Target, a SUI1 domain-containing protein from Gammaproteobacteria: MVKKASSFTALGGLVYSTDSGRHCPDCGQPVAACICKQSQLPAGDGIARVRRETKGRGGKTVTTVSGVPLAEAELKELASALKKRCGCGGGLKDGVIEIQGDMVELLLEELAKRGFKAKKSGG

Starting binder, an antibody Fv: VH: QVQLQESGPGLVKPSETLSVTCTVSGGSEPIDGYHWGWIRQPPGKGLEWIGSIFFADLPFYNPSLKSRVTISVDTSKNQFSLKLSSVTAADTAVYYCARLLRVPDEEYYGTTVHGIDHWGQGTLVTVSS VL: DIQMTQSPSTLSASVGDSVTITCRASQSIDDELAWYQQKPGKAPKLLIYKASKLYSGVPSRFSGSGSGTEFTLTISSLQPDDFATYYCQQDYRIPWTFGQGTKLEIK

Predicted complex (target, then binder):
Amino acid sequence: MVKKASSFTALGGLVYSTDSGRHCPDCGQPVAACICKQSQLPAGDGIARVRRETKGRGGKTVTTVSGVPLAEAELKELASALKKRCGCGGGLKDGVIEIQGDMVELLLEELAKRGFKAKKSGG
Amino acid sequence: QVQLQESGPGLVKPSETLSVTCTVSGGSEPIDGYHWGWIRQPPGKGLEWIGSIFFADLPFYNPSLKSRVTISVDTSKNQFSLKLSSVTAADTAVYYCARLLRVPDEEYYGTTVHGIDHWGQGTLVTVSS
Amino acid sequence: DIQMTQSPSTLSASVGDSVTITCRASQSIDDELAWYQQKPGKAPKLLIYKASKLYSGVPSRFSGSGSGTEFTLTISSLQPDDFATYYCQQDYRIPWTFGQGTKLEIK
Repeated sequence: MVKKASSFTALGGLVYSTDSGRHCPDCGQPVAACICKQSQLPAGDGIARVRRETKGRGGKTVTTVSGVPLAEAELKELASALKKRCGCGGGLKDGVIEIQGDMVELLLEELAKRGFKAKKSGG
Repeated sequence: QVQLQESGPGLVKPSETLSVTCTVSGGSEPIDGYHWGWIRQPPGKGLEWIGSIFFADLPFYNPSLKSRVTISVDTSKNQFSLKLSSVTAADTAVYYCARLLRVPDEEYYGTTVHGIDHWGQGTLVTVSS
Repeated sequence: DIQMTQSPSTLSASVGDSVTITCRASQSIDDELAWYQQKPGKAPKLLIYKASKLYSGVPSRFSGSGSGTEFTLTISSLQPDDFATYYCQQDYRIPWTFGQGTKLEIK
């Protein structure tokens, strides 16, 4: 699969037609009506939300990161990098990264450095 | 090439607010797509990171200064500013504005920030009674 | 806070020499270290980022190495333009911190 998920210029040097304009090579729709990329990315406004939460009956503190505008494979890479940076356990489930402990400020810093708009969510 | 220029009063009285503005020119992208910083250097001494602001709206401050520092962006003027309240003689320094370097990340597909590749020429601000 | 300690504080050398400046972090910063050169009355200039990566336009006689807590900047075959003050800086954790500087002086 194409490594460059963000670039539509890789559409094989798009062919212009005076009759119909540019079309998506995968689904055949005009570019303005194409939904192929929408179905591949999580819904949302592209702003990551970092939230301190309590998990389980023991009341353990965890920090979640949701709304990151990445597909699953890239999100797994990011989750692994954030766990390594925090030195903590964690995981990825349903598009939400979870890190053990109270890591809100550290995760905001790391997300910002990696070019993700991020904000603190909840208490 | 992007160019950064600091401006502001060079003399500030103790207990007042120090204010420096950085004007960004020569860049091809709006400044809210970049990440900016403020660093200071007391005369004859080393460098201290004051804070940075990401995406024009996400600031990070040195904890030693956090209660007194504000960094803000005016995208319509291509400017970002530093305000440091309640100054003392210890705040006398050359103040530099800066742009953070964006490079490929080796651990995930994307970019990250490492280092500071563009600095203003610096402006001396003296706090004097 | 992560403290960055440089050694030596001052280093005297001649044109043509090779010198090494050491930077030590108080805790591991992986490879998240930058080196800067500063001449009097001028802003710092970036030389090296991520411990070992040469910034665009910097002469290849500058090299950086290290990871964890110990880092070095090596300048081979010193030129007159290289006599300046050098700073290391970690960007691993806020607050981002600089070493105290190493002044490289002509013999």

The site centered on the target's helix running through E105 to R114 and the loop after it, G115 to K117, with helical residues E77 and R85 also taking part. At the start, heavy F54, F55 and F60 lay against that helix and loop, heavy CDR-H3 reached target E77, K113 and R114, and the light chain met target R85, E109 and K113.

Positions are numbered sequentially along each chain, not by an antibody numbering scheme. All structures and binding outcomes here are predictions, with no measurements behind them.

## Design 1: heavy 113

Changing V to I at heavy position 113 was predicted to leave binding about the same. Both residues rested against target K113 and formed a backbone-to-backbone hydrogen bond with it, which needs no particular side chain. The pose shifted, light E32 lost its salt bridge to target R85, and light W96 lost its packing on target K113. Valine stayed.

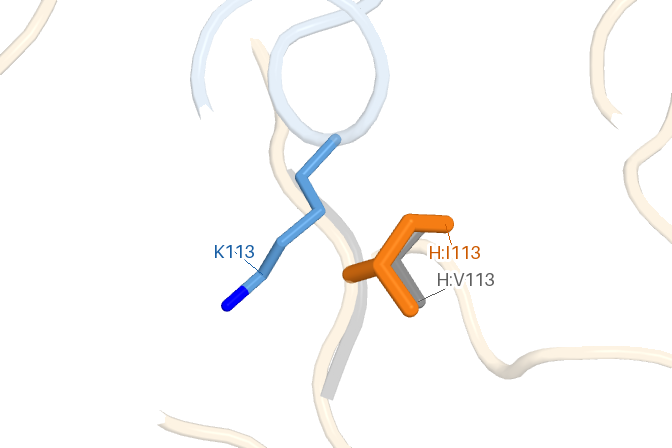
V to I at heavy 113 beside target K113, with the old side chain overlaid in gray, the new one in orange and the target in blue. These views use one predicted model apiece and draw its polar contacts as dashes; some don't hold up in repeat predictions, and the text doesn't count them.

## Design 2: heavy 54

F to Q at heavy position 54 was predicted to weaken binding. The phenylalanine had covered target A112 and K113, where a methyl group and the lysine's carbon chain offer a nonpolar surface. Polar glutamine probably suited that patch less well, though the variant could not be placed reliably enough to check. The starting binder remained the best design so far.

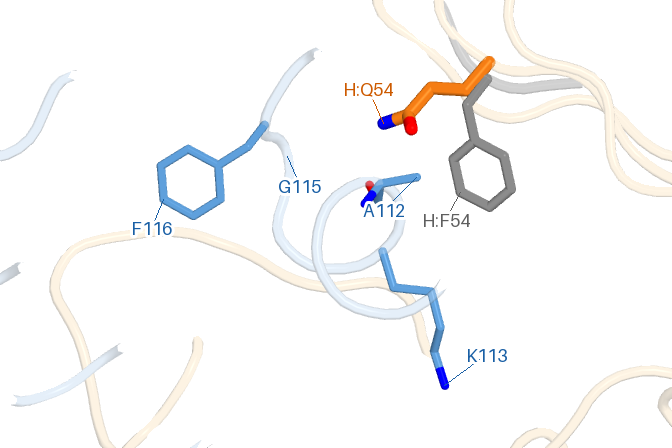
F to Q at heavy 54, laid onto the earlier pose, with target A112, K113, G115 and F116.

## Design 3: heavy 109

With Y to R at heavy position 109, predicted binding strengthened. Tyrosine had only hydrogen-bonded to target E77 through its backbone. Arginine kept that bond, added a salt bridge to E77 and lay against target E74. A positive charge beside these acidic residues may have helped, although the pose also moved. This became the best design so far.

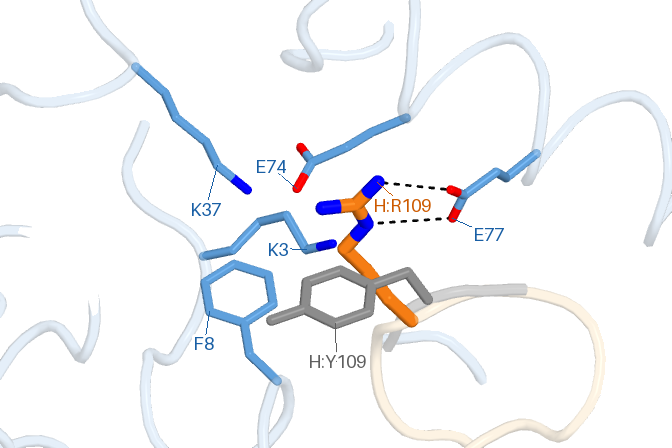
Y to R at heavy 109, overlaid in the new pose, with target E74 and E77.

## Design 4: light 94

Swapping I to L at light position 94 made little difference to predicted binding. Either isomer packed against target E109 and hydrogen-bonded to it through the backbone. In the shifted pose, light W96 lost its own hydrogen bond to that glutamate. Isoleucine was retained.

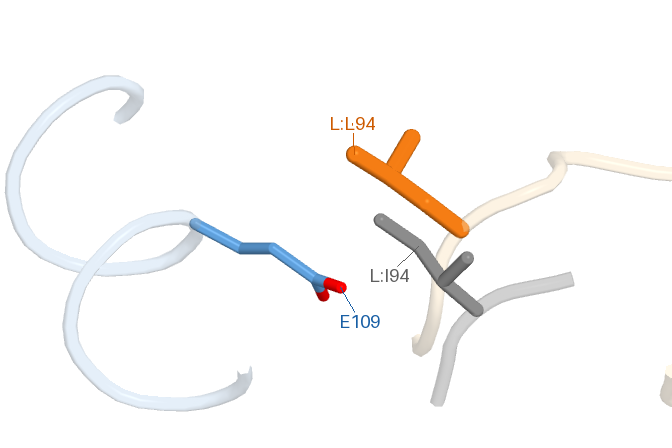
I to L at light 94, next to target E109.

## Design 5: heavy 117

Predicted binding was essentially unchanged by D to S at heavy position 117. Neither residue made lasting contact with the target, so removing the charge had no direct interaction to disturb. The pose moved, but the change was not kept.

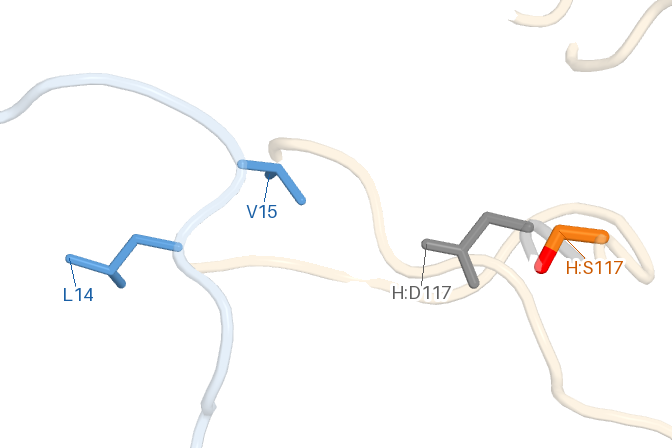
D to S at heavy 117, with target L14 and V15.

## Design 6: heavy 102

R to S at heavy position 102 left predicted binding roughly level. Arginine had leaned on target L14, outside the main site, while the shorter serine only grazed target Y16. Heavy Y108 also came away from target L70 as the pose shifted. These outlying contacts apparently mattered little, and design 3 remained the best design so far.

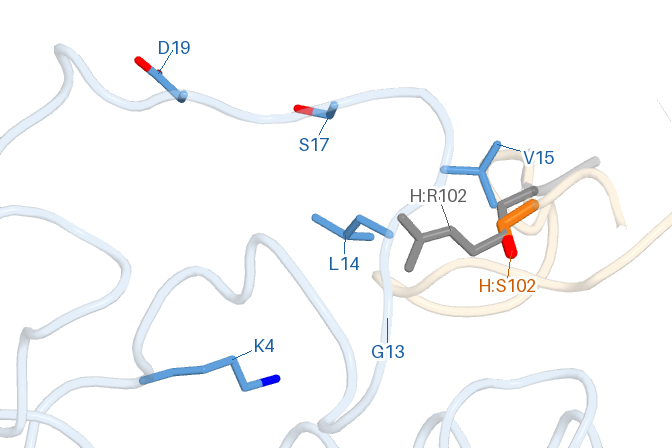
R to S at heavy 102, with target residues including G13, L14, V15 and S17.

## Design 7: light 32

Shortening E to D at light position 32 was predicted to strengthen binding. In design 3, the glutamate formed a salt bridge with target K113 but also sat near the negative charge of target E110. Aspartate paired with target R85 instead, plausibly keeping a favorable charge interaction while escaping the repulsion.

The pose shifted, costing heavy V113 its backbone bond to target K113 and heavy Y108 its contact with target L70. Even so, this became the best design so far, carrying heavy R109 and light D32.

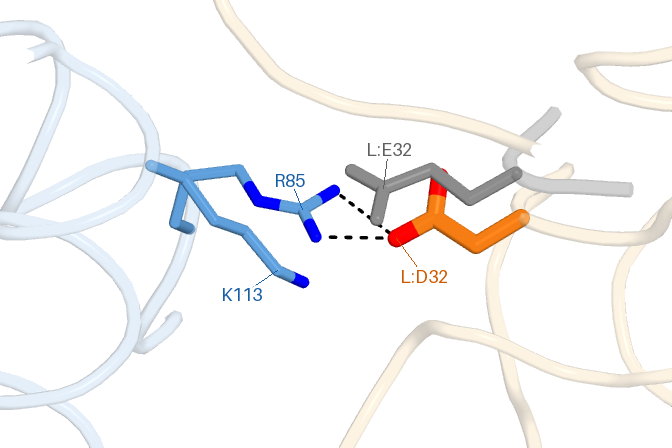
E to D at light 32, with target R85 and K113.

## Design 8: light 32 and 96

Together, D to E at light position 32 and W to I at light position 96 were predicted to weaken binding. The restored glutamate still paired with target R85. Tryptophan, however, had hydrogen-bonded to target E109 and packed on target K113, whereas isoleucine, smaller and without a side-chain donor, held no consistent contact.

The pose moved, adding some CDR-H3 contacts but breaking a salt bridge between heavy D57 and target K117. Losing the tryptophan is a plausible cause, yet this design also reversed the previous gain, so the blame cannot be divided. Neither change was kept.

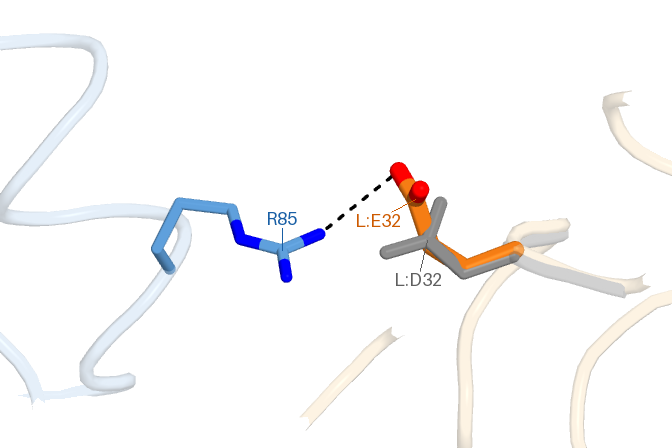
D to E at light 32, overlaid in the new pose, with target R85.

## Design 9: heavy 108 and 109

Y to M at heavy position 108, combined with R to F at heavy position 109, gave about the same predicted binding. Methionine preserved the tyrosine's packing on target E77 and L78, and exchanged target F116 for A81. Phenylalanine gave up the arginine's salt bridges to target E74 and E77, but lay against both and target L70, with a backbone hydrogen bond to E77.

Packing may have made up for the lost charge in this shifted pose, so a positive residue did not appear essential. Design 7 remained the best design so far.

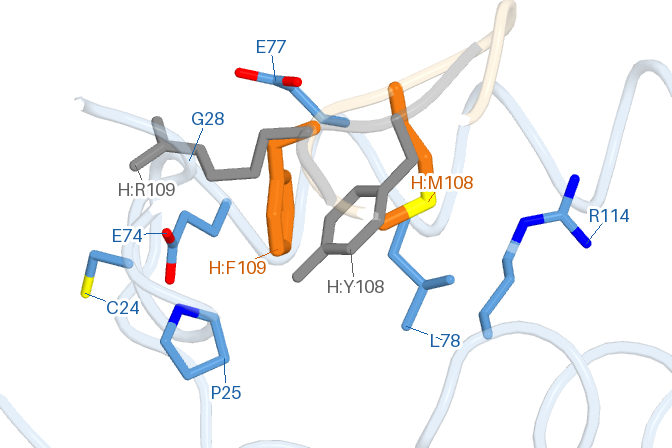
Y to M at heavy 108 and R to F at heavy 109, overlaid in the new pose, with target residues including E74, E77, L78 and R114.

## Design 10: heavy 112 and light 92

Pairing T to Y at heavy position 112 with Y to D at light position 92 was predicted to weaken binding sharply. The threonine had only brushed target K113 and R114, and the light-chain tyrosine had packed against target R85.

No dependable pose emerged for the variant. A bulky ring at heavy 112 might have crowded the helix, or another acid might have fitted poorly near light D91 and D32, but the two changes could not be separated. Both were discarded.

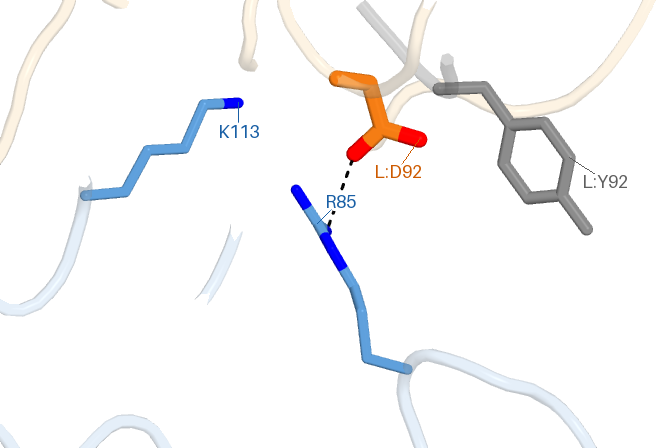
Y to D at light 92, with target R85 and K113.

## Design 11: heavy 56

A to G at heavy position 56 had no appreciable effect on predicted binding. Neither residue consistently touched the target, so the missing methyl group cost no contact. Alanine stayed.

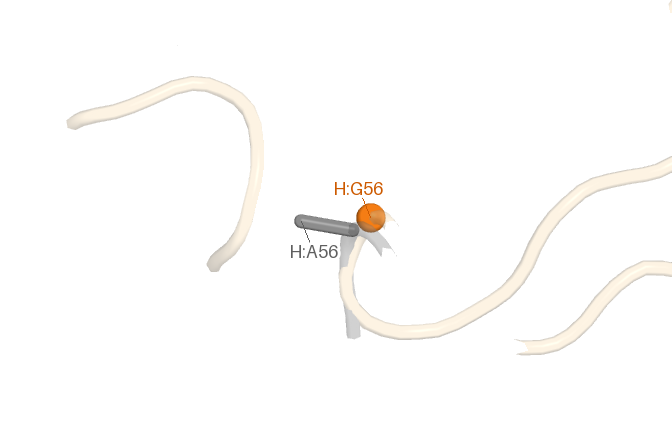
A to G at heavy 56, with no target residue near enough to be drawn.

## Design 12: heavy 55 and light 92

Predicted binding held about steady with F to I at heavy position 55 and Y to A at light position 92. Phenylalanine had spanned target G115, F116 and K117, while isoleucine reached only G115. Alanine replaced the tyrosine's packing on target R85 with a backbone hydrogen bond.

As the pose shifted, heavy F54 left target K113 and heavy D57 lost target K117. Possibly in compensation, heavy A56 and L58 settled against target K117 and A112, respectively, and heavy E106 paired with target K84. This suggests that losing the light 92 ring was not enough to explain design 10. Neither change was carried forward.

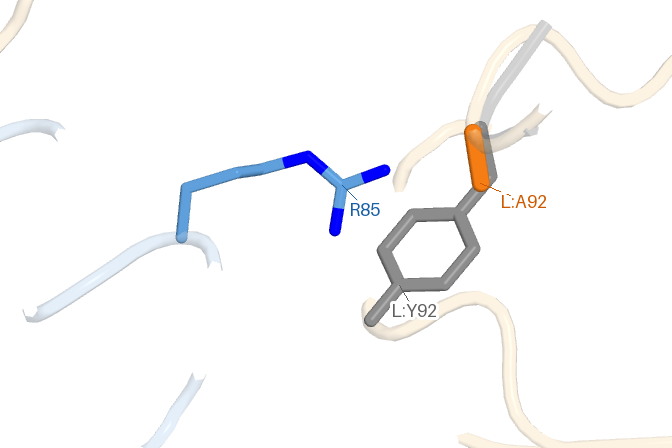
Y to A at light 92, beside target R85.

## Design 13: heavy 109

R to K at heavy position 109 was predicted to neither strengthen nor weaken binding noticeably. Arginine had formed salt bridges with target E74 and E77, and lysine engaged only E77. The link to E74 therefore seemed dispensable. Arginine stayed in the best design so far.

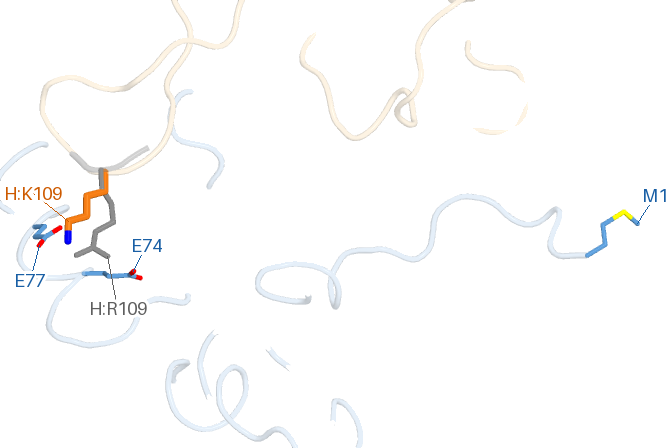
R to K at heavy 109, with target M1, E74 and E77.

## Design 14: heavy 112 and 116

T to L at heavy position 112, together with I to F at heavy position 116, was predicted to strengthen binding. Where threonine had hardly reached the helix, leucine packed against target R114 and made a backbone-to-backbone hydrogen bond with target K113. Heavy 116 had no regular target contact before or after.

In the new pose, heavy T111 rested on target K113 and R114, and the backbone of light Y92 bonded to K113. Heavy D57, D105 and E107 lost their respective contacts with target K117, R114 and A81. A closer fit at the helix end may explain the gain, but the phenylalanine could have contributed by reshaping the loop. Both changes were kept.

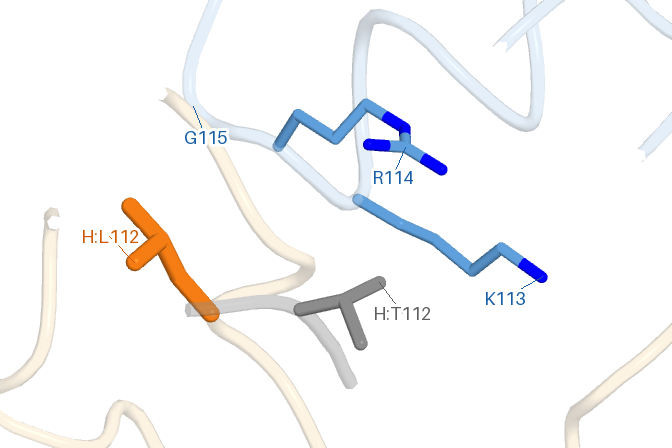
T to L at heavy 112, with target K113, R114 and G115.

## The resulting binder

Design 14 was the best overall, with a confidently modelled interface and predicted binding far stronger than at the start. It carried heavy R109, L112 and F116, plus light D32.

Final sequence: VH: QVQLQESGPGLVKPSETLSVTCTVSGGSEPIDGYHWGWIRQPPGKGLEWIGSIFFADLPFYNPSLKSRVTISVDTSKNQFSLKLSSVTAADTAVYYCARLLRVPDEEYRGTLVHGFDHWGQGTLVTVSS VL: DIQMTQSPSTLSASVGDSVTITCRASQSIDDDLAWYQQKPGKAPKLLIYKASKLYSGVPSRFSGSGSGTEFTLTISSLQPDDFATYYCQQDYRIPWTFGQGTKLEIK

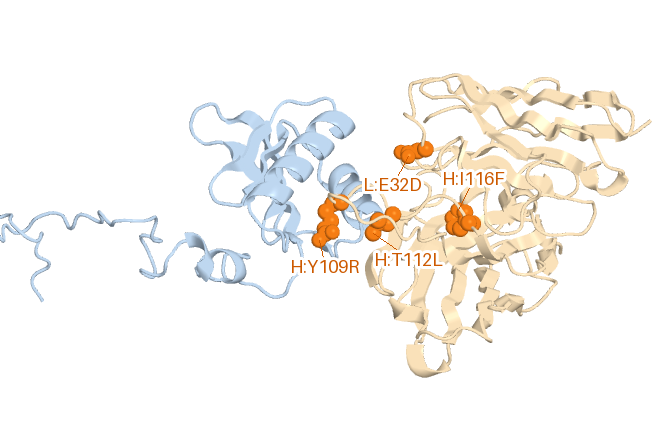
The whole final complex, with the target in pale blue, the binder in pale orange and the side chains that differ from the start as orange spheres.

## What this target wants

The predictions favor a binder that closely surrounds target K113 and R114. Heavy T111, L112 and V113 and light W96 supplied packing there, supported by backbone hydrogen bonds from heavy 109 and 112 and light 91 and 92. Leucine at heavy 112 is supported only in combination with heavy F116.

The neighboring surface, from target L108 to K117, was covered by heavy F54, F55 and F60. The predictions favor an aromatic residue over glutamine at heavy 54, while heavy 55 accepted isoleucine in a paired change. Target E109 was met by the backbone of light 94, whether isoleucine or leucine, and by the donor on light W96.

Target R85 paired with light D30 and D32, and the shorter acid was preferred at 32. Heavy 109 did better with arginine than tyrosine, but it also tolerated lysine, or phenylalanine alongside heavy M108. Its salt bridges were absent from the final pose, so they look optional.

The predictions argue against glutamine at heavy 54, light E32 combined with I96, and heavy Y112 combined with light D92. They showed little to gain from the changes tried away from the core, at heavy 56, 102 and 117.